Substitutions in an antibody Fv against a DUF4279 protein

Our target was a DUF4279 domain-containing protein from Archangiaceae, possibly a single domain of a longer chain. The site spanned several strands, neighbouring loops and a few helical residues, mixing hydrophobic patches with charged side chains.

The target sequence was: MNRRFLYCVLQGPAFSPALAAERTGLVLVDANEPGDVPPSGRYAGKALAEGSALLVLLDDDLIPGGSVLEPLRELKSALPSLRALGATQVTLSLVVAWTGDCHFSLSPGELAEIAALGLPLEVSCHPAAT

We began with this antibody Fv: VH: EVQLVQSGAEVKKPGASVKVSCKASGYTFTKHLIHWVRQAPGQGLEWIGGIYPGNGFAKYRQKFQGRVTMTADTSTSTVYMELSSLRSEDTAVYYCARLLVYKTSRKSIFYLDVWGQGTLVTVSS VL: DVQVTQSPSSLSASVGDRVTITCRSSQSPNFRYYRNNPSWYLHKPGKAPQLLIYEASTRASGVPDRFSGSGSGTDFTLTISSLQPEDFATYYCMQLHDGVWTFGQGTKVEIK

Predicted complex (target, then binder):
Amino acid sequence: MNRRFLYCVLQGPAFSPALAAERTGLVLVDANEPGDVPPSGRYAGKALAEGSALLVLLDDDLIPGGSVLEPLRELKSALPSLRALGATQVTLSLVVAWTGDCHFSLSPGELAEIAALGLPLEVSCHPAAT
Amino acid sequence: EVQLVQSGAEVKKPGASVKVSCKASGYTFTKHLIHWVRQAPGQGLEWIGGIYPGNGFAKYRQKFQGRVTMTADTSTSTVYMELSSLRSEDTAVYYCARLLVYKTSRKSIFYLDVWGQGTLVTVSS
Amino acid sequence: DVQVTQSPSSLSASVGDRVTITCRSSQSPNFRYYRNNPSWYLHKPGKAPQLLIYEASTRASGVPDRFSGSGSGTDFTLTISSLQPEDFATYYCMQLHDGVWTFGQGTKVEIK
């Protein structure tokens, strides 16, 4: 069964996820401040040039079969504030964890809401155990 | 005020099926998942699967896939779990529980906050 | 399926003792960056399980303050600061991983 995860990826040289969460009330995960020195991973030991975070819009493991429409509308209303807070790069990331073939569909209404955001959409397909 | 009330104990023979009901009250039935958890004698708690009554989508633990079906009746606020091809090792107390998913702009919180009283299913020849 | 490991599997203690139970859980797959914090349940024979702690450290309504939860990352702890007679039970942590809800194997707390 395919499981969908929709994230909004936020990045910018002046983007502070802590400040953005404080100002907007949004839950931001996987957050890094500009200048953070990560202890592990790709950039271990080096000061990050940008702040970054993820906004979780959809998670089929928590609420299976959920609609993307309301989360997309919530993001649309928050985008001006996030950009004002330094999120100069904003990307939608749809991740599909699949157990056969990576298949998914978007209705015309869903496509219209995504298009209205004016954001790049990245799609990743990952094989996963059930 | 939130309550989950389950159907009564059942005795079944191997190869039969059982259908356990879980009637919800005191909250908006379609807004929260109902999970099924069992405990066999001398064993720990085991998640069987869950259903979201809002859209009828269900997910099952792999070992039960093909033998379990969960359904929801929104007109009666009742979830059903049917387990088929019963074996003696399916003897257990079966619980329904509400998964509370509380999502704020600051955090996502989820836990099994309300449990049914349990339904003993005995499988014996 | 993912295993959630509790330690110890059982323990014997006296009324008034401090009891510590640990729960170690796996990190989500690389496509899902955030961690789901565990919840803790108490279970007595013949009764439904009871929620004690959610979001790793928040006590559920009506739970005495002798129960506390802590931890981060992959290691979480339930502590009972002064064990009472009603606390002899089996304790479970629960976590979500890869769409599967998993209980730890349980920790039985018995009277010494």

Binder residues carry H: for the heavy chain or L: for the light, target residues have no prefix, and numbering is sequential along each chain. Every structure was predicted, and every verdict on binding was computed from those models rather than measured. Each design was made from the baseline, meaning the best design up to that point.

We first looked at L:G99R, in CDR-L3, where the glycine made a backbone hydrogen bond to D61. The design scored below the baseline. It could not be placed reliably on the target, so we could only infer that this position had little room for a side chain or needed glycine's flexibility.

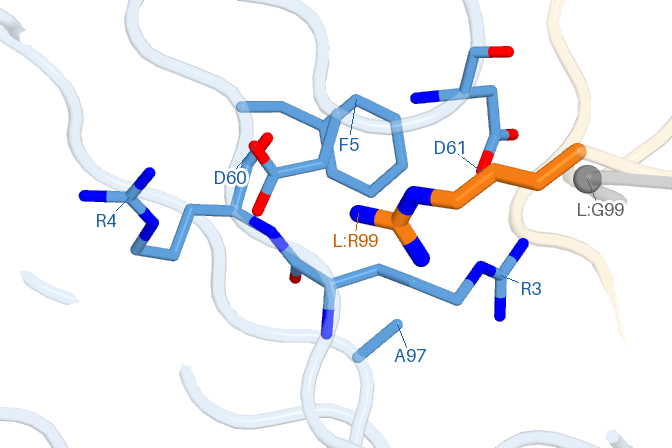
L:G99R is overlaid on the baseline pose near R3, D60 and D61, with the old side chain gray, the new one orange and target residues blue. Only one of the repeated predictions is pictured each time, with dashes for its possible hydrogen bonds; the text counts only contacts that most of the models share.

The next design combined H:N55Y, L:F31L and L:D98A. The asparagine had hydrogen-bonded to the backbone of P64 and G65, the phenylalanine had rested against F5, A97 and H126, and the aspartate had held R3 through a salt bridge and a backbone hydrogen bond. Together, the substitutions were predicted to weaken binding greatly. No reliable pose emerged, and disrupting any of these contacts could have been responsible.

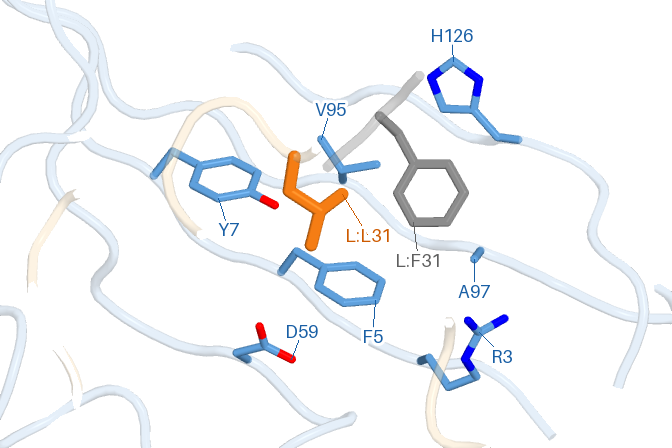
L:F31L is overlaid on the baseline pose beside F5, V95, A97 and H126.

With L:G99I we returned to the glycine that bonded to D61. This scored far below the baseline, again without a trustworthy pose. Since a hydrophobic replacement also fared badly, bulk or backbone geometry seemed a likelier problem than charge.

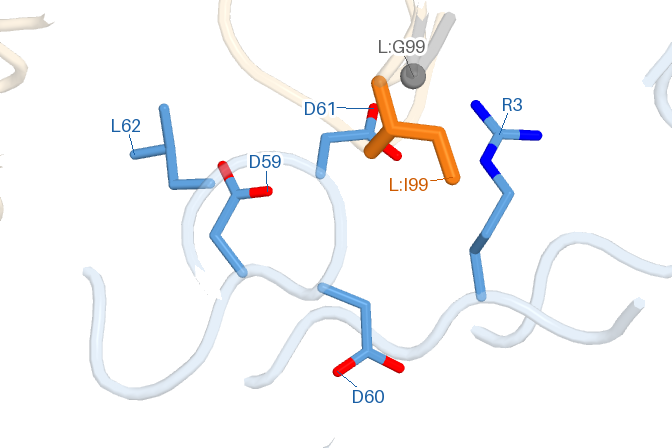
L:G99I is overlaid on the baseline pose near R3, D61 and L62.

Another design joined H:L33M, L:R32F and L:L96K. H:L33, in CDR-H1, had only grazed L62, I63 and P64. L:R32, in CDR-L1, had touched F5 and formed salt bridges with D59 and D61, and L:L96, in CDR-L3, had contacted L62. The design scored about level with the baseline and was not kept. In a shifted pose, the methionine met L62 and P64, the phenylalanine met V95 and H126, and the lysine took over the salt bridges. Gains and losses may have cancelled.

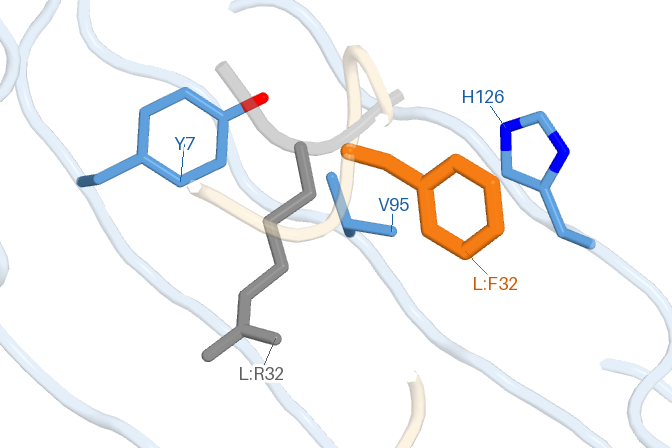
L:R32F appears with Y7, V95 and H126.

Then came H:L33R with H:F57H. The leucine had skimmed the loop from L62 to P64, while the CDR-H2 phenylalanine lay against P64. The pair was expected to reduce affinity sharply, and the antibody's placement was uncertain. More polar side chains probably suited this hydrophobic loop poorly, though their effects could not be separated.

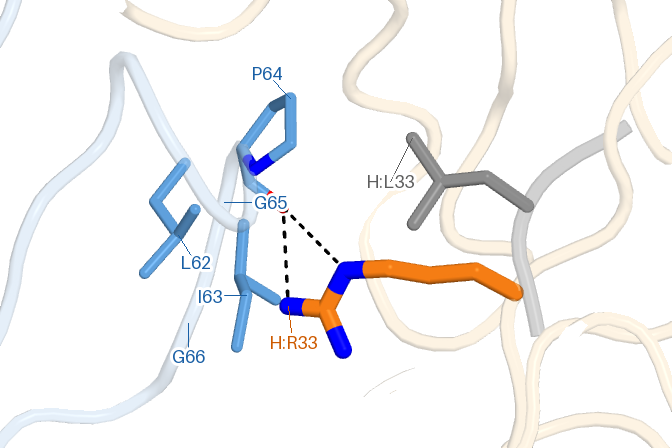
H:L33R appears beside L62, I63 and P64.

In CDR-H3, H:S105G removed a small side chain that touched G25. Predicted binding was essentially unchanged, and the baseline stayed. The glycine just brushed G25, and L:D98 lost its backbone hydrogen bond to R3. The serine apparently contributed little.

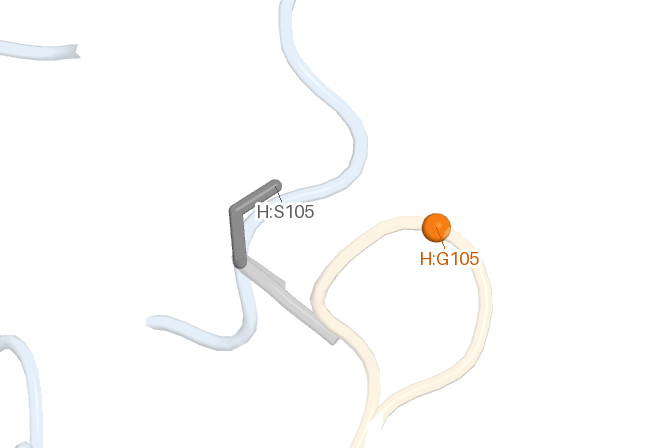
H:S105G is shown, with no target residue near enough to be drawn.

Next, H:L33V shortened the leucine that grazed L62, I63 and P64. This design scored far above the baseline and replaced it. The valine settled against I63, H:Y52 reached P64 and L:D98 reached A129, although L:R32 left F5 and L:D98 gave up its backbone bond to R3. A compact hydrophobic residue may have let the loop sit more snugly than the longer leucine, methionine or arginine allowed.

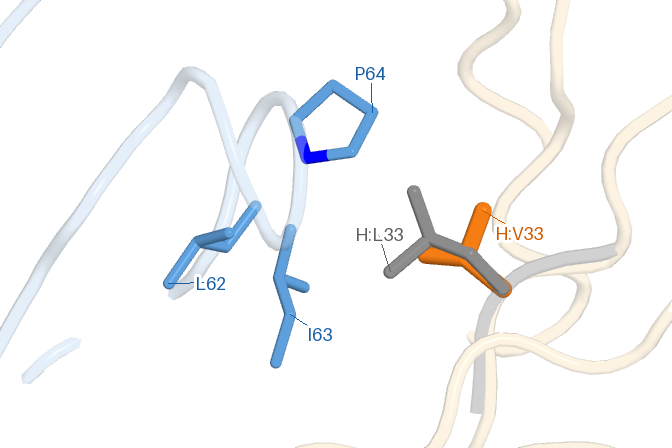
H:L33V appears with L62, I63 and P64.

On that background we examined H:S105R, H:R106L and L:Y33R. The serine now touched A21, H:R106 had no consistent partner, and the CDR-L1 tyrosine lay against D30 with a backbone hydrogen bond. Expected affinity hardly moved, so none was retained. H:R105 contacted A21, E22 and G25 and paired its backbone with that of L28, while H:L106 made only glancing contacts. L:R33 met Y7 and L54, and L:R32 regained salt bridges with D59 and D61. The contacts did not explain the lack of improvement.

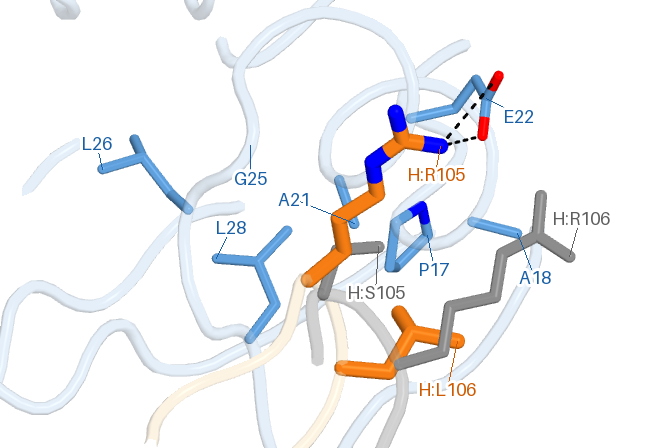
H:S105R and H:R106L appear near P17, A21, E22, G25 and L28.

H:S105M was then paired with L:D98Y, replacing the serine beside A21 and the aspartate that bridged to R3 and hydrogen-bonded to the backbone of A129. The result scored far below the baseline. The pose moved, with the methionine nestling among L26, L55, L57, E74 and L75 and making a backbone bond to V27. The tyrosine scarcely reached R3 and D61, and L:Y34 lost its hydrogen bond to D59. Losing these polar interactions may have outweighed the new packing.

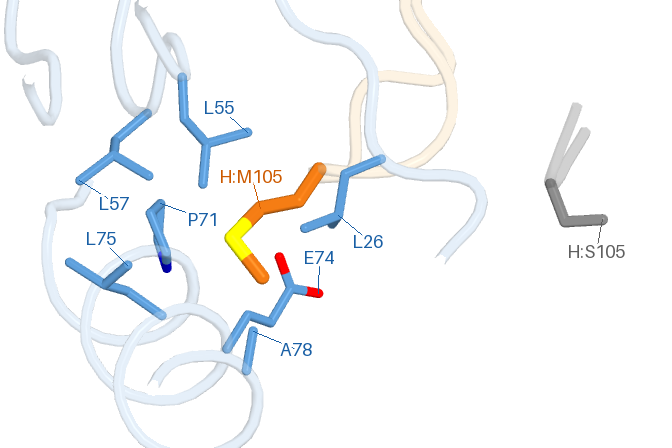
H:S105M appears among L26, L55, L57, E74 and L75.

H:S105F put an aromatic ring in place of the same serine next to A21. It was predicted to weaken binding. The phenylalanine lay against A21 and E22, away from the leucines that methionine had reached, while L:D98 lost A129 and other light-chain residues gained contacts. Perhaps the rigid ring could not fit that hydrophobic patch, but the contacts left the cause unclear.

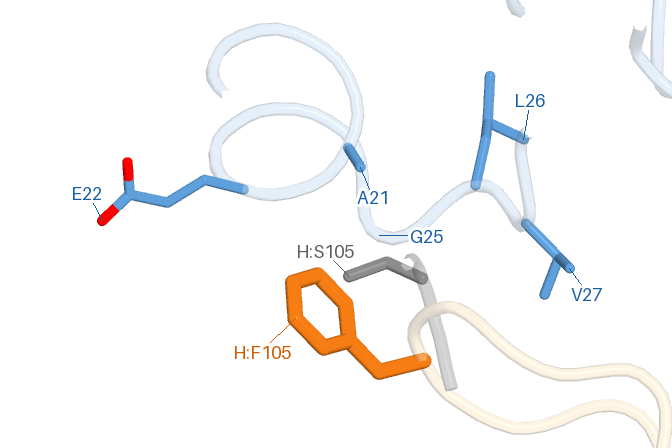
H:S105F appears beside A21, E22, G25 and L26.

We turned to H:S108I and L:N30L, in CDR-H3 and CDR-L1, where neither polar residue had a lasting contact with the target. The pair was expected to enhance affinity and was carried into the baseline. The isoleucine rested on V56, the leucine on H126, and H:K59 came against R3. Added hydrophobic contact was a plausible reason, although neither substitution was tested alone.

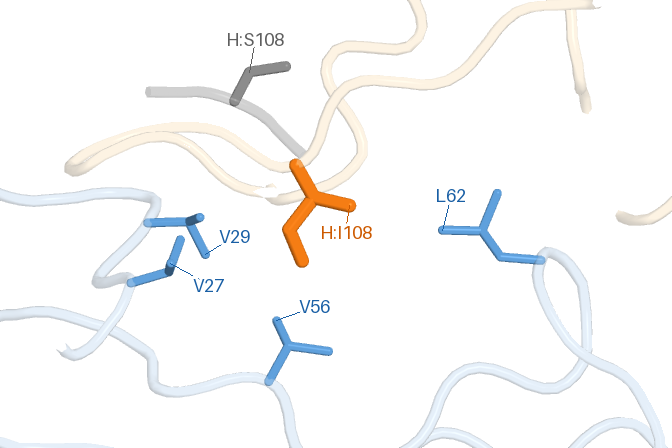
H:S108I appears with V27, V29, V56 and L62.

The following design carried H:V101F and L:L30Q. The CDR-H3 valine had lightly brushed L62, and the leucine had lain against H126. This combination scored below the baseline. The phenylalanine reached I63, but the glutamine found no stable partner and H:K59 left R3. The lost packing may have cost more than the ring supplied, or the ring itself may have been too bulky.

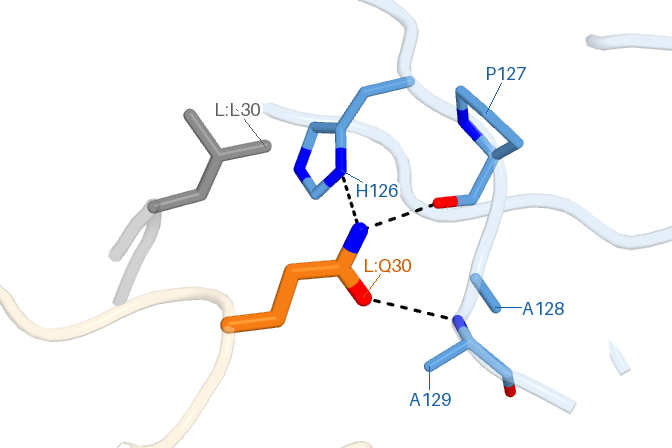
L:L30Q appears near H126, P127, A128 and A129.

We then considered H:S105L, L:R32L and L:Y34R. In this baseline the serine only skimmed A21 and the stretch from L26 to L28, the arginine formed a salt bridge with D30, and the tyrosine hydrogen-bonded to D59. The design was predicted to strengthen binding, and all three substitutions were kept. H:L105 sat among L26, L57, E74 and L75, pairing its backbone with that of V27. L:L32 covered F5, L:R34 took over the bridge to D30, and H:K103 gained a hydrogen bond to the backbone of V56. As a group, they seemed to add hydrophobic packing while preserving a charge pair.

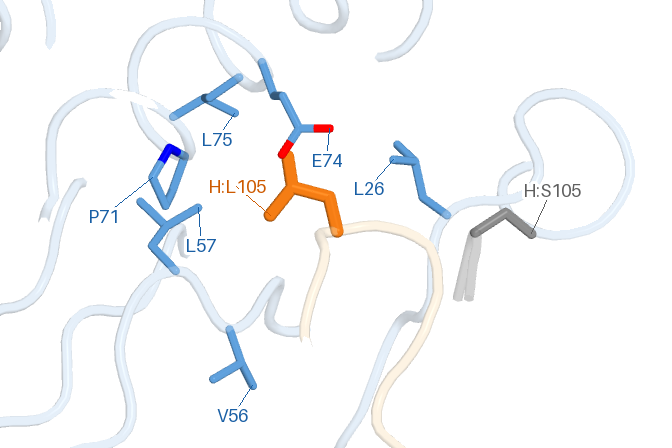
H:S105L appears among L26, L57, P71, E74 and L75.

L:D98Y came next on its own, replacing the aspartate that held R3 by a salt bridge and a backbone hydrogen bond. It was expected to reduce affinity. The pose shifted, and the tyrosine lay along A128, A129 and T130. That packing apparently could not replace the grip on R3, which suggested that this substitution had also contributed to the earlier drop alongside H:S105M.

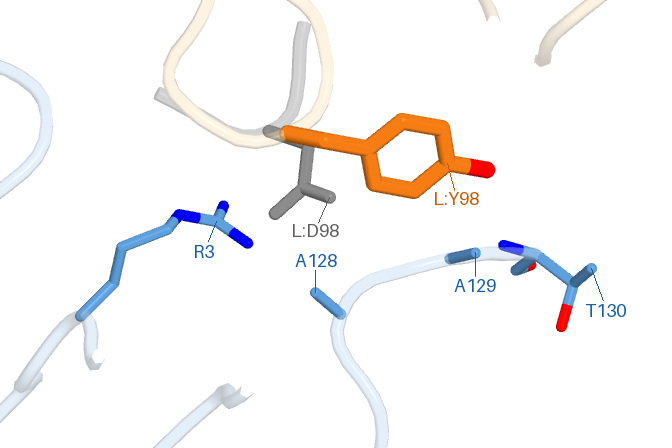
L:D98Y appears with R3, A128, A129 and T130.

Another design brought together L:L32V, L:Y33L and L:G99P. The leucine had covered F5, and the glycine had bonded to D61. The tyrosine had contacted Y7, V29, V56 and D59, with hydrogen bonds to Y7 and D59. The design scored far below the baseline. In a displaced pose, the valine met A31, the new leucine met V27 and the proline had no regular partner. Restricting the backbone at L:G99 and removing the tyrosine were both plausible causes.

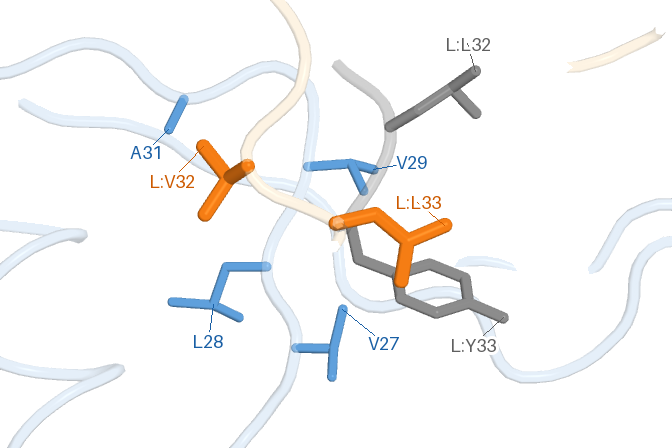
L:L32V and L:Y33L appear near V27, L28, V29 and A31.

H:L99F, L:Y33N and L:G99T changed the same tyrosine and glycine, along with a CDR-H3 leucine that grazed L62. These were predicted to weaken binding markedly. The antibody moved again, leaving the asparagine hydrogen-bonded to the backbone of A21 and G25 and the other two without lasting contacts, while H:N55 and H:F57 lost P64. The result fitted a need for glycine at L:G99, although any of the substitutions could have contributed.

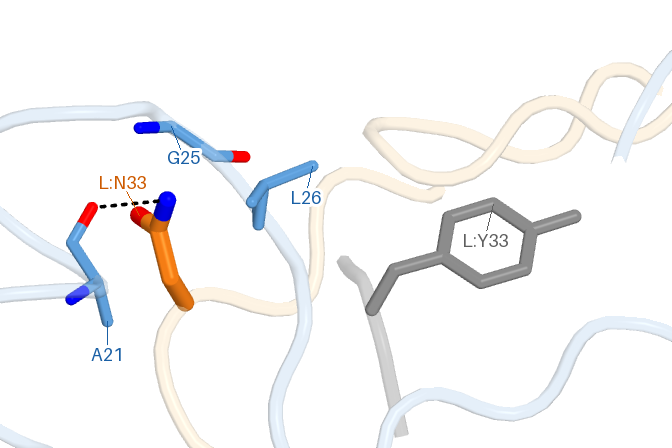
L:Y33N appears beside A21, G25 and L26.

The best design overall carried H:L33V, H:S105L, H:S108I, L:N30L, L:R32L and L:Y34R. It scored far above the starting antibody, with a confidently predicted interface.

Its sequence was: VH: EVQLVQSGAEVKKPGASVKVSCKASGYTFTKHVIHWVRQAPGQGLEWIGGIYPGNGFAKYRQKFQGRVTMTADTSTSTVYMELSSLRSEDTAVYYCARLLVYKTLRKIIFYLDVWGQGTLVTVSS VL: DVQVTQSPSSLSASVGDRVTITCRSSQSPLFLYRRNNPSWYLHKPGKAPQLLIYEASTRASGVPDRFSGSGSGTDFTLTISSLQPEDFATYYCMQLHDGVWTFGQGTKVEIK

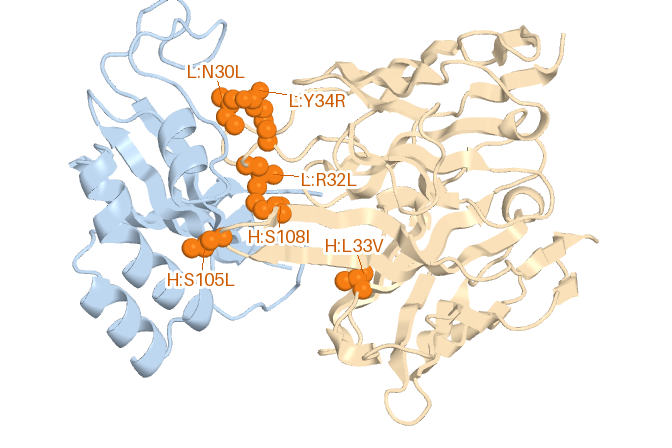
The whole final complex is shown with the target pale blue, the binder pale orange and the side chains that differ from the start as orange spheres.

For this target, the predictions favored moderately sized hydrophobic side chains supported by specific charge pairs. The clearest single gain was valine at H:33, near the loop from L62 to P64, which was held by H:Y52, H:N55, H:F57, H:V101, H:F110, L:L96 and L:W101. Leucine at H:105 against L26, L57 and L75, isoleucine at H:108 against V56, and leucines at L:30 and L:32 were favored within combinations. The aromatic L:F31 and L:Y33 covered the strands, while L:D98 paired with R3, L:R34 with D30, and L:R35 with D59 and D61.

The predictions argued against replacing L:G99, since every design that did so scored lower, and against tyrosine at L:98 or phenylalanine at H:105. With less certainty, because other substitutions came along, they also disfavored arginine at H:33, glutamine at L:30 and smaller residues in place of L:Y33.